Reading the interface between an antibody Fv and an ArsR family regulator

A histidine on one of the target's helices sits among threonine and tyrosine side chains from the antibody's light chain, at one end of the site. The target is a bacterial transcriptional regulator of the ArsR family, and the binder is an antibody Fv.

Target sequence: MNQQVRTISELDRVIHEPGRLIIVTLLYAVERVDFLYLLHETGMNKGTLSSHLSRLEEAGYVEIAKTFRGKVPQTLLRLSPSGRKALERYRRKLKEAL

Starting binder: VH: QVQLVQSGAEVKKPGSSVKVSCKASGGSLSDHLVSWVRQAPGQGLEWMGWIIPALDLANYAQKFQGRVIITADESSNTAYMELNSLKSEDTAVYYCAKLLNDYDPDLGVTTLTGLDIWGQGTMVTVSS VL: DIVLTQTPLSLPVSLGDQASISCRSSQSLLTSYGVNTLHWYLQKPGQSPKLLIYKASSRFSGVPDRFSGSGSGTDFTLKISRVEAEDLGVYFCSQGGFFYPVTFGAGTKLELK

Here is the predicted structure of the unmutated complex.
Amino acid sequence: MNQQVRTISELDRVIHEPGRLIIVTLLYAVERVDFLYLLHETGMNKGTLSSHLSRLEEAGYVEIAKTFRGKVPQTLLRLSPSGRKALERYRRKLKEAL
Amino acid sequence: QVQLVQSGAEVKKPGSSVKVSCKASGGSLSDHLVSWVRQAPGQGLEWMGWIIPALDLANYAQKFQGRVIITADESSNTAYMELNSLKSEDTAVYYCAKLLNDYDPDLGVTTLTGLDIWGQGTMVTVSS
Amino acid sequence: DIVLTQTPLSLPVSLGDQASISCRSSQSLLTSYGVNTLHWYLQKPGQSPKLLIYKASSRFSGVPDRFSGSGSGTDFTLKISRVEAEDLGVYFCSQGGFFYPVTFGAGTKLELK
């Protein structure tokens, strides 16, 4: 098996998606943000962003907390320790394949 | 607190390249995001691009696309900016600076905003 | 691209004066998450820029309380209540976030009369 093909096939498929890669890259840079910050920075619509965050939470890469700021609902997000390590591993493998 | 120390001044001929280094001390470069900004003599500030050093992932201002390469080396705790095909109008002081990780207690979030720590600058002179 | 227009470009003062510098943005800088992404820097002669004010009105660590920032949306102001000699130099406003291009105003030179 070609080493480049094998390495590419072993990339983390949760992270190896353009929208989710953007999300985890931004979350890698900050400790905790809210949904509206992500919406602004990624340029996604709410449905798309919510779907990606659900997939990332399911993988254990993003932690989601629902709270209130005064009377206004707020969804808080951060990259989990396993999500941080997964992104670092993803980048190393991608560099090896290229 | 992290400090950013840049390489020394350089004199270059048109058509050549320059690579400016930005070494972090007092902290890990991998914990930060780094921008490169330049200032021609008597002129304002011009953003060139950023890098996430931990991921060696860079993005560039449209004006510099194709001429600039921004990289980072975690083992040496150093970021680099290489500018190719130098012209006399590239004569400037080149700065590295890190983005502020700002915790906002009113919003309960952290954002990346502003450039809180700057290197001392590297003068690059392009002349024949 | 977002254009930042600073006025005045030169501001002559006497020590102890109040100084006021304006920055106008071509587009609103108030984000959907409630933050104005407008920052102020001071560059003293022969030095790199230093952050003074971020998010329109937050003073950076170690910045004296004689500096204050205000404004929202498109119109922003930096004020110095009593100018001291160490305040002389060029003031820049700046806008931008993580993924978006950073732009700077042309600068305002604060100088002695």

All structures and binding effects here are computed, not measured, and may be mistaken. Binder residues carry H: for the heavy chain or L: for the light, numbered sequentially along each chain. Target residues have no prefix.

That histidine is H40, and light chain loops cover it along with L26, L36, Y37 and E41. CDR-H3 runs beside the stretch from V30 to D34, while CDR-H2 meets Y28, L87, R91 and K95. Each candidate is made from the best design so far, called the reference, and compared with it.

1. Is the H:D56E variant better, worse or tied? The prediction is a tie. In CDR-H2, the aspartate forms a salt bridge with K95 and a backbone hydrogen bond to R91. Glutamate keeps the bridge and loses that bond, while H:L55 gains contact with E88 and H:L107 a backbone bond to R69. Either acid seems able to reach the lysine. The starting design remains the reference.

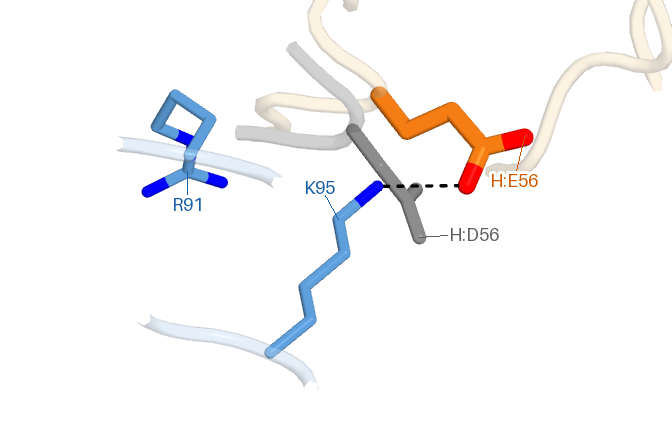
H:D56E beside R91 and K95, with the old side chain gray, the new one orange and target residues blue. Here and below, any dashes link polar atoms that lie close in one sampled model; the text follows the consensus of the predictions, so the two can differ.

2. Does H:V109D impair binding? Yes, predicted binding is severely impaired. This CDR-H3 valine rests against V33 and D34, and the aspartate variant cannot be placed reliably on the target. A negative charge between a hydrophobic side chain and another acid is a likely cause. The valine stays.

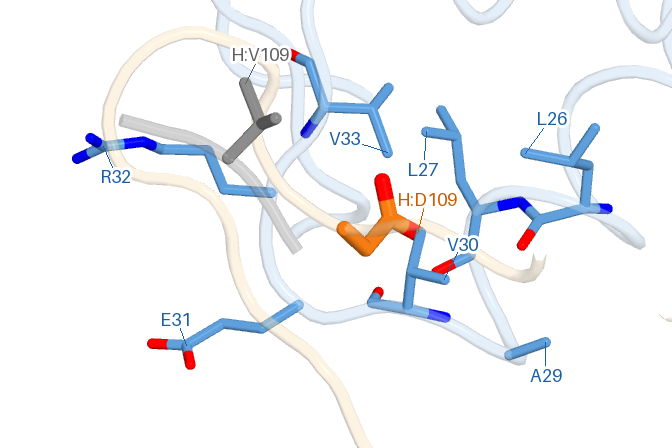
H:V109D laid onto the reference pose, near V30, E31, R32 and V33.

3. Do H:T111S and L:F99Y bring about stronger binding than the reference? No, predicted binding weakens. The CDR-H3 threonine lies against Y37, and the CDR-L3 phenylalanine touches L26 and E41, with a backbone hydrogen bond to E41. Removing a methyl from one and adding a hydroxyl to the other leaves the pose uncertain. Either could spoil a close nonpolar fit, and neither is kept.

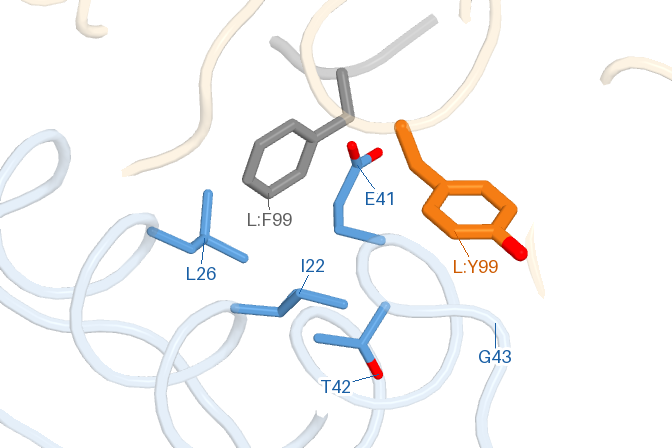
L:F99Y with I22, L26 and E41.

4. Is it true that H:L55F, H:D56N, H:N101E and H:L112D would leave binding unaffected? No, it is predicted to drop sharply. H:L55 nestles among Y28, L87 and R91, and H:D56 pairs with K95. In CDR-H3, H:N101 grazes A29 and H:L112 covers V30. The set adds bulk, removes a salt-bridging charge and brings acids to nonpolar residues. No dependable pose emerges to separate these hazards, and the set is dropped.

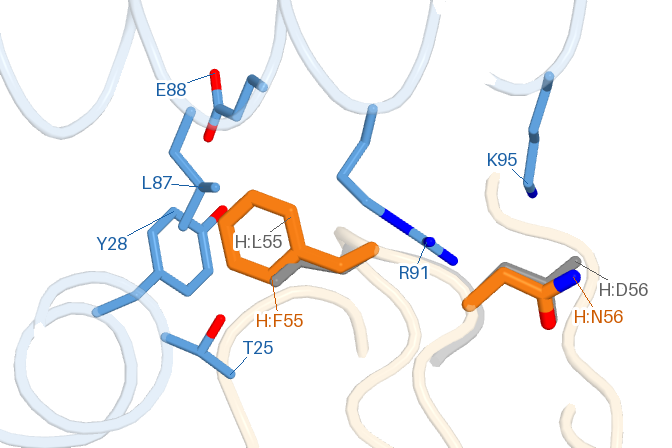
H:L55F and H:D56N laid onto the reference pose, near Y28, L87, R91 and K95.

5. Where do H:L57Y and L:Y33S land: better, worse or tied? They are predicted to tie. The CDR-H2 tyrosine keeps leucine's contact with R91 and adds T25. In CDR-L1, serine retains L36 but gives up the ring's contacts with Y37 and H40. Elsewhere L:F98 reaches T25, while H:L33 leaves A29 and L:F99 no longer leans on E41. Gains may offset losses, or both positions may be tolerant. The reference stands.

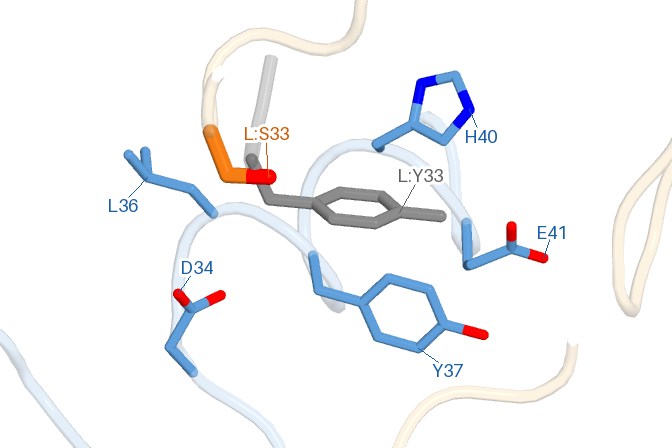
L:Y33S with L36, Y37 and H40.

6. Does L:S32Y impair binding? No, predicted binding is left intact. This CDR-L1 serine only brushes L36 and H40, whereas tyrosine settles against both and L39. H:L55 also reaches E88, but H:L107 loses R69 and L:F99 loses its backbone bond to E41. The extra surface apparently yields no net benefit, so serine stays.

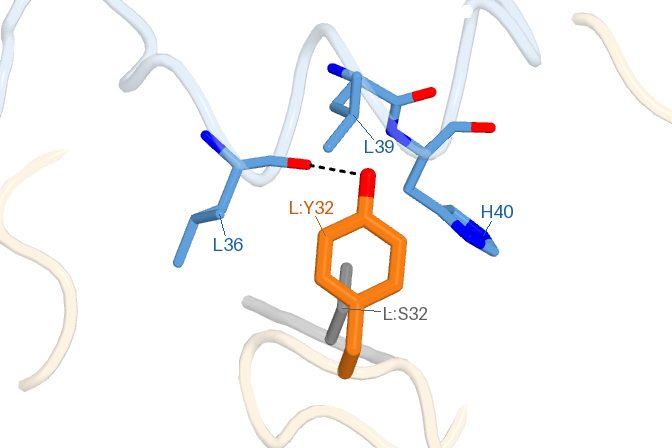
L:S32Y with L36, L39 and H40.

7. Does H:T110P give stronger binding? No, predicted binding weakens, and the pose becomes unreliable. The threonine touches V30 and makes a backbone-to-backbone hydrogen bond with R32. Proline has no amide hydrogen and restricts the chain's shape, so it probably disrupts this pairing of CDR-H3 with the target loop. Threonine is retained.

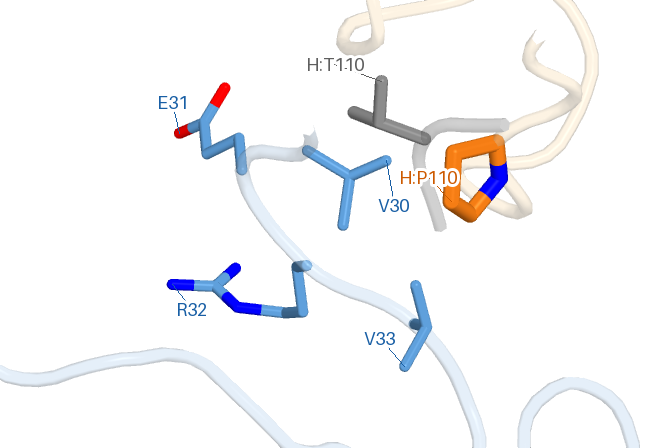
H:T110P with V30, E31, R32 and V33.

8. Would H:G108N leave binding unaffected? No, predicted binding rises. The CDR-H3 glycine makes a backbone hydrogen bond to R32, while asparagine has only light contact with R32, T67, Q74 and L76. These contacts do not clearly explain the gain, though a small amide may suit the largely polar surroundings or steady the loop. This candidate becomes the reference.

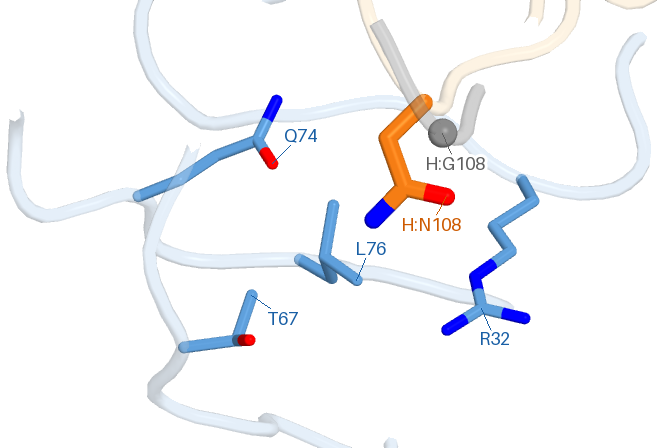
H:G108N with R32, T67, Q74 and L76.

9. Are H:N108L and L:T31Y together better, worse or tied? Worse, by prediction. Leucine trades asparagine's scattered light contacts for a firmer one with L76. In CDR-L1, the new tyrosine adds Y37 to threonine's contact with H40, but L:Y33 loses both and moves against D34. L:S32 gains a hydrogen bond to D34 and contact with L36. Either this rearrangement or the missing amide could be responsible, and the pair is discarded.

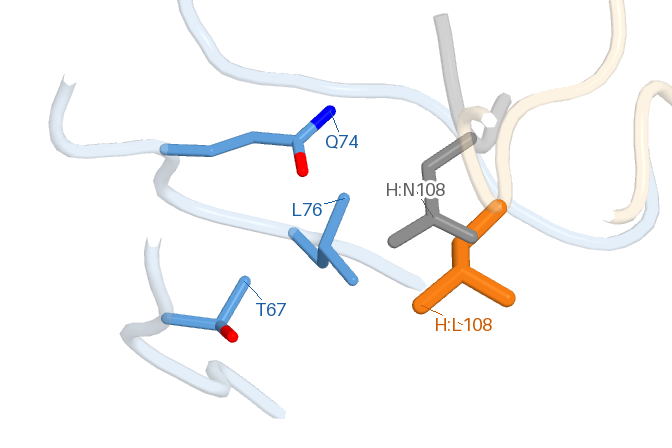
H:N108L with T67, Q74 and L76.

10. Do H:N108Y and L:Y33T impair binding? Yes, the predicted damage is large, and no trustworthy pose remains. A bulky ring replaces the asparagine near Q74 and L76. Meanwhile threonine removes the ring that covers L36, Y37 and H40 and, in this reference, hydrogen-bonds to E41. Since serine at L:33 was tolerated in candidate 5, crowding at H:108 is a reasonable but unproven suspect. Neither is kept.

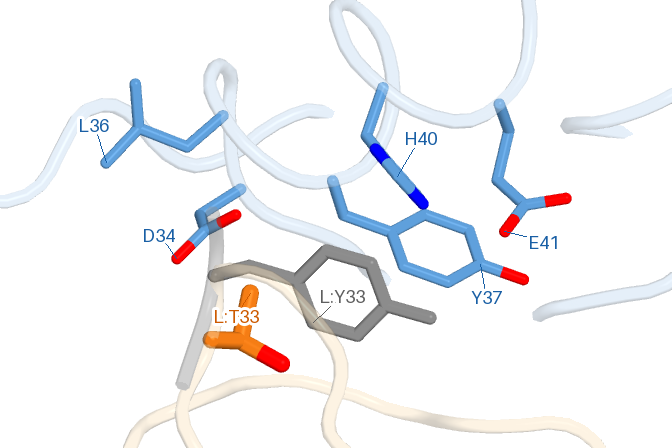
L:Y33T with L36, Y37, H40 and E41.

11. Do H:D31S and H:L107R bring about stronger binding? Yes, stronger binding is predicted. Neither residue at H:31, in CDR-H1, has lasting contact with the target. In CDR-H3, arginine keeps leucine's backbone bond to Q74 and lies along R69, although this brings like charges close. Arginines can stack despite their charge, but the contacts leave the gain largely unexplained and the credit undivided. Both substitutions enter the reference.

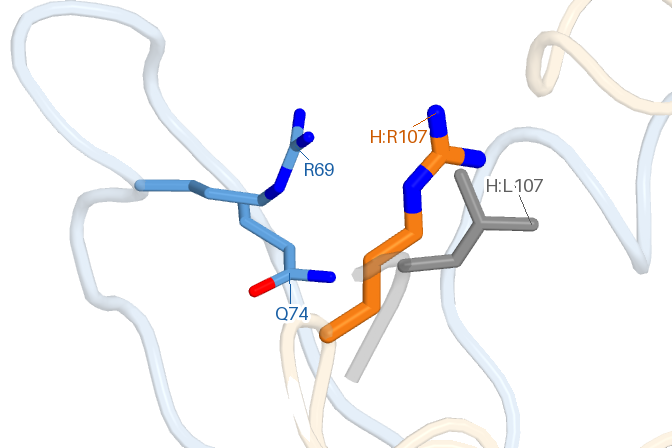
H:L107R with R69 and Q74.

12. Is it true that H:L57M would leave binding unaffected? Yes, it is essentially unaffected in the prediction. Methionine preserves leucine's contact with R91 and extends to T25, as tyrosine did. This position seems to accept several sizeable uncharged side chains. Leucine stays.

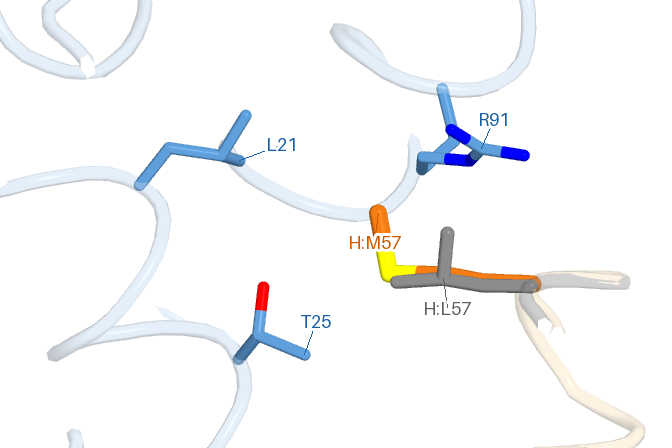
H:L57M with L21, T25 and R91.

13. Is the candidate with H:L55F, H:T111N, L:Y33M and L:F98Y better, worse or tied? It is predicted to be far worse. H:L55 now fits against Y28, L87, E88 and R91, H:T111 meets Y37, and L:Y33 spans L36, Y37 and H40. In CDR-L3, L:F98 covers T25, L26 and A29, with a backbone bond to E41. With all these patches altered, the binder finds no convincing placement. H:L55F also appeared in candidate 4, but is never tested alone. The reference is unchanged.

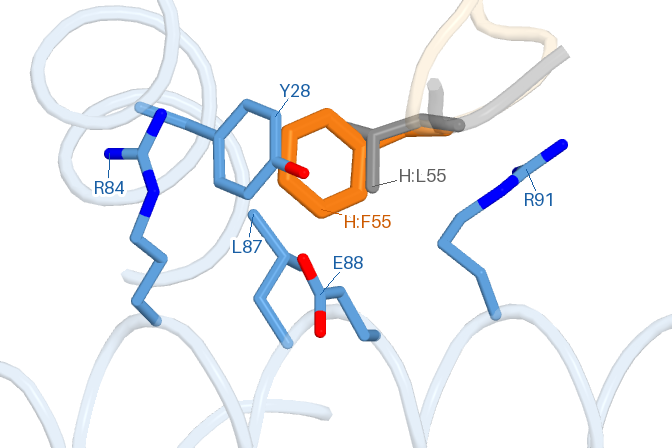
H:L55F laid onto the reference pose, near Y28, L87, E88 and R91.

14. Does L:Y33D impair binding? Yes, predicted binding is impaired. Aspartate still touches L36 and Y37, but loses H40 and sits close to the acidic D34. L:F99 also loses its backbone bond to E41, while H:S31 reaches Y28. Given the earlier tie with serine, charge repulsion seems a likelier cause than loss of the ring alone. Tyrosine stays.

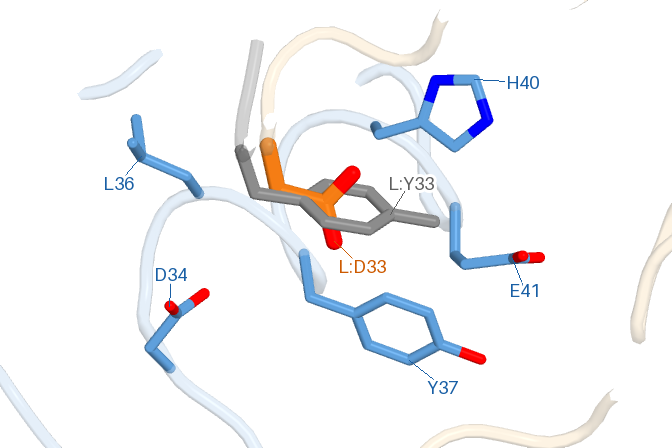
L:Y33D with D34, L36, Y37 and H40.

15. Do H:P53I, H:V109S, L:T37N and L:G96D give stronger binding? Yes, the prediction is stronger binding. Serine keeps valine's contact with V33 and lets go of D34, so H:109 can evidently be polar, which points toward charge as the trouble in candidate 2. The other positions, in CDR-H2, CDR-L1 and CDR-L3, have no persistent target contact before or after. Elsewhere H:S31 meets Y28, H:D56 presses against K95, and H:L112 gains a backbone bond to Y37. The loops may be better seated, though no single substitution can claim that. All are carried forward.

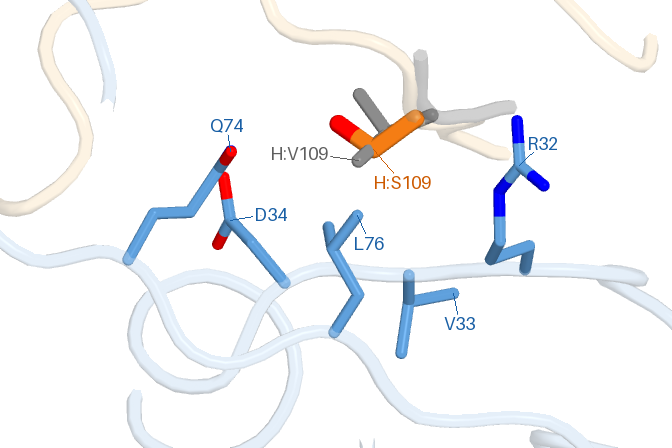
H:V109S with R32, V33 and D34.

16. Would H:L33F, H:D106E, H:L112F and L:F98T leave binding unaffected? No, predicted binding falls steeply, and the binder adopts a different pose. H:33, in CDR-H1, moves from grazing A29 to touching R32 and L76, while H:106 loses its faint contact with R69. H:112 leaves V30 and Y37 for R32, V33 and L76, bonding to R32 through the backbone. L:98 abandons T25, L26, A29 and E41 for a backbone bond to R84. The new contacts apparently cannot replace the original fit, and the set is dropped.

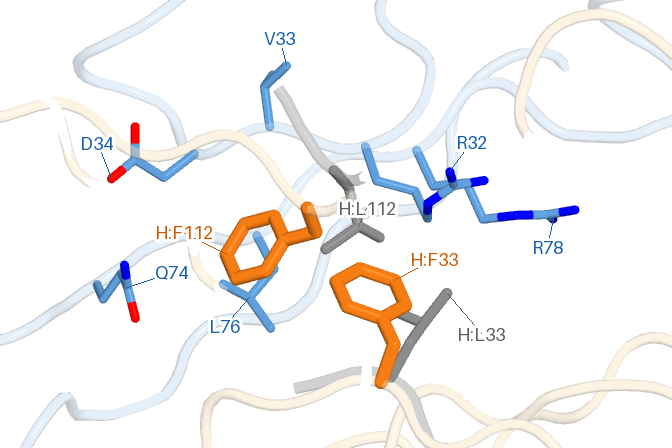
H:L112F and H:L33F near R32, V33 and L76, with the old binder laid onto the new pose.

17. On the present reference, is H:L57M better, worse or tied? A tie is predicted. Leucine now reaches both T25 and R91, and methionine does the same, while H:L112 adds contact with A29. One hydrophobic chain seems as good as the other, so leucine remains.

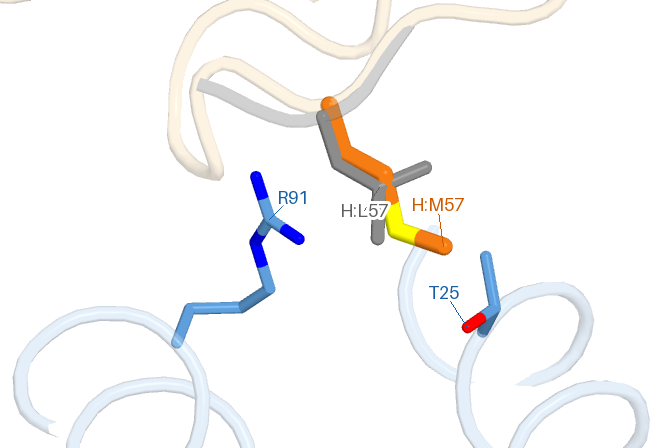
H:L57M with T25 and R91.

The best design overall is candidate 15, carrying H:D31S, H:P53I, H:L107R, H:G108N, H:V109S, L:T37N and L:G96D. It is predicted to bind far better than the start, with moderate confidence in the modelled interface.

Final binder: VH: QVQLVQSGAEVKKPGSSVKVSCKASGGSLSSHLVSWVRQAPGQGLEWMGWIIIALDLANYAQKFQGRVIITADESSNTAYMELNSLKSEDTAVYYCAKLLNDYDPDRNSTTLTGLDIWGQGTMVTVSS VL: DIVLTQTPLSLPVSLGDQASISCRSSQSLLTSYGVNNLHWYLQKPGQSPKLLIYKASSRFSGVPDRFSGSGSGTDFTLKISRVEAEDLGVYFCSQDGFFYPVTFGAGTKLELK

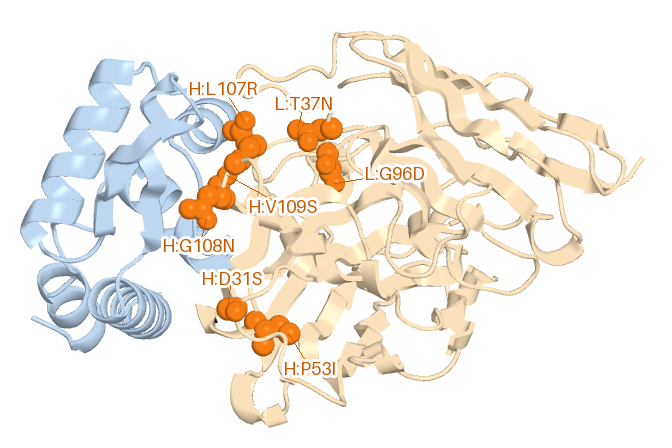
The final complex, with the target pale blue, the binder pale orange and side chains that differ from the start as orange spheres.

What does this target want from a binder? Along CDR-H3, the predictions favor an intact backbone pairing between H:T110 and R32, with H:T111 against Y37 and H:L112 against V30. They favor asparagine at H:108, which hydrogen-bonds to R32 in the final model, and a small neutral residue at H:109. Arginine at H:107 forms a salt bridge with D34 in that model, though its benefit is never isolated.

In CDR-H2, the favored arrangement has leucine at H:55 beside Y28 and L87, an acid at H:56 for K95, and a sizeable uncharged residue at H:57. In the light chain, it keeps L:F98 and L:F99 over L26 and E41, with L:Y33 and L:Y100 around H40.

The predictions most clearly disfavor acids near D34, at H:109 or L:33, and proline at H:110. Larger side chains at H:55, H:108 and H:112 also fare poorly, but only in combinations, so that warning is less certain.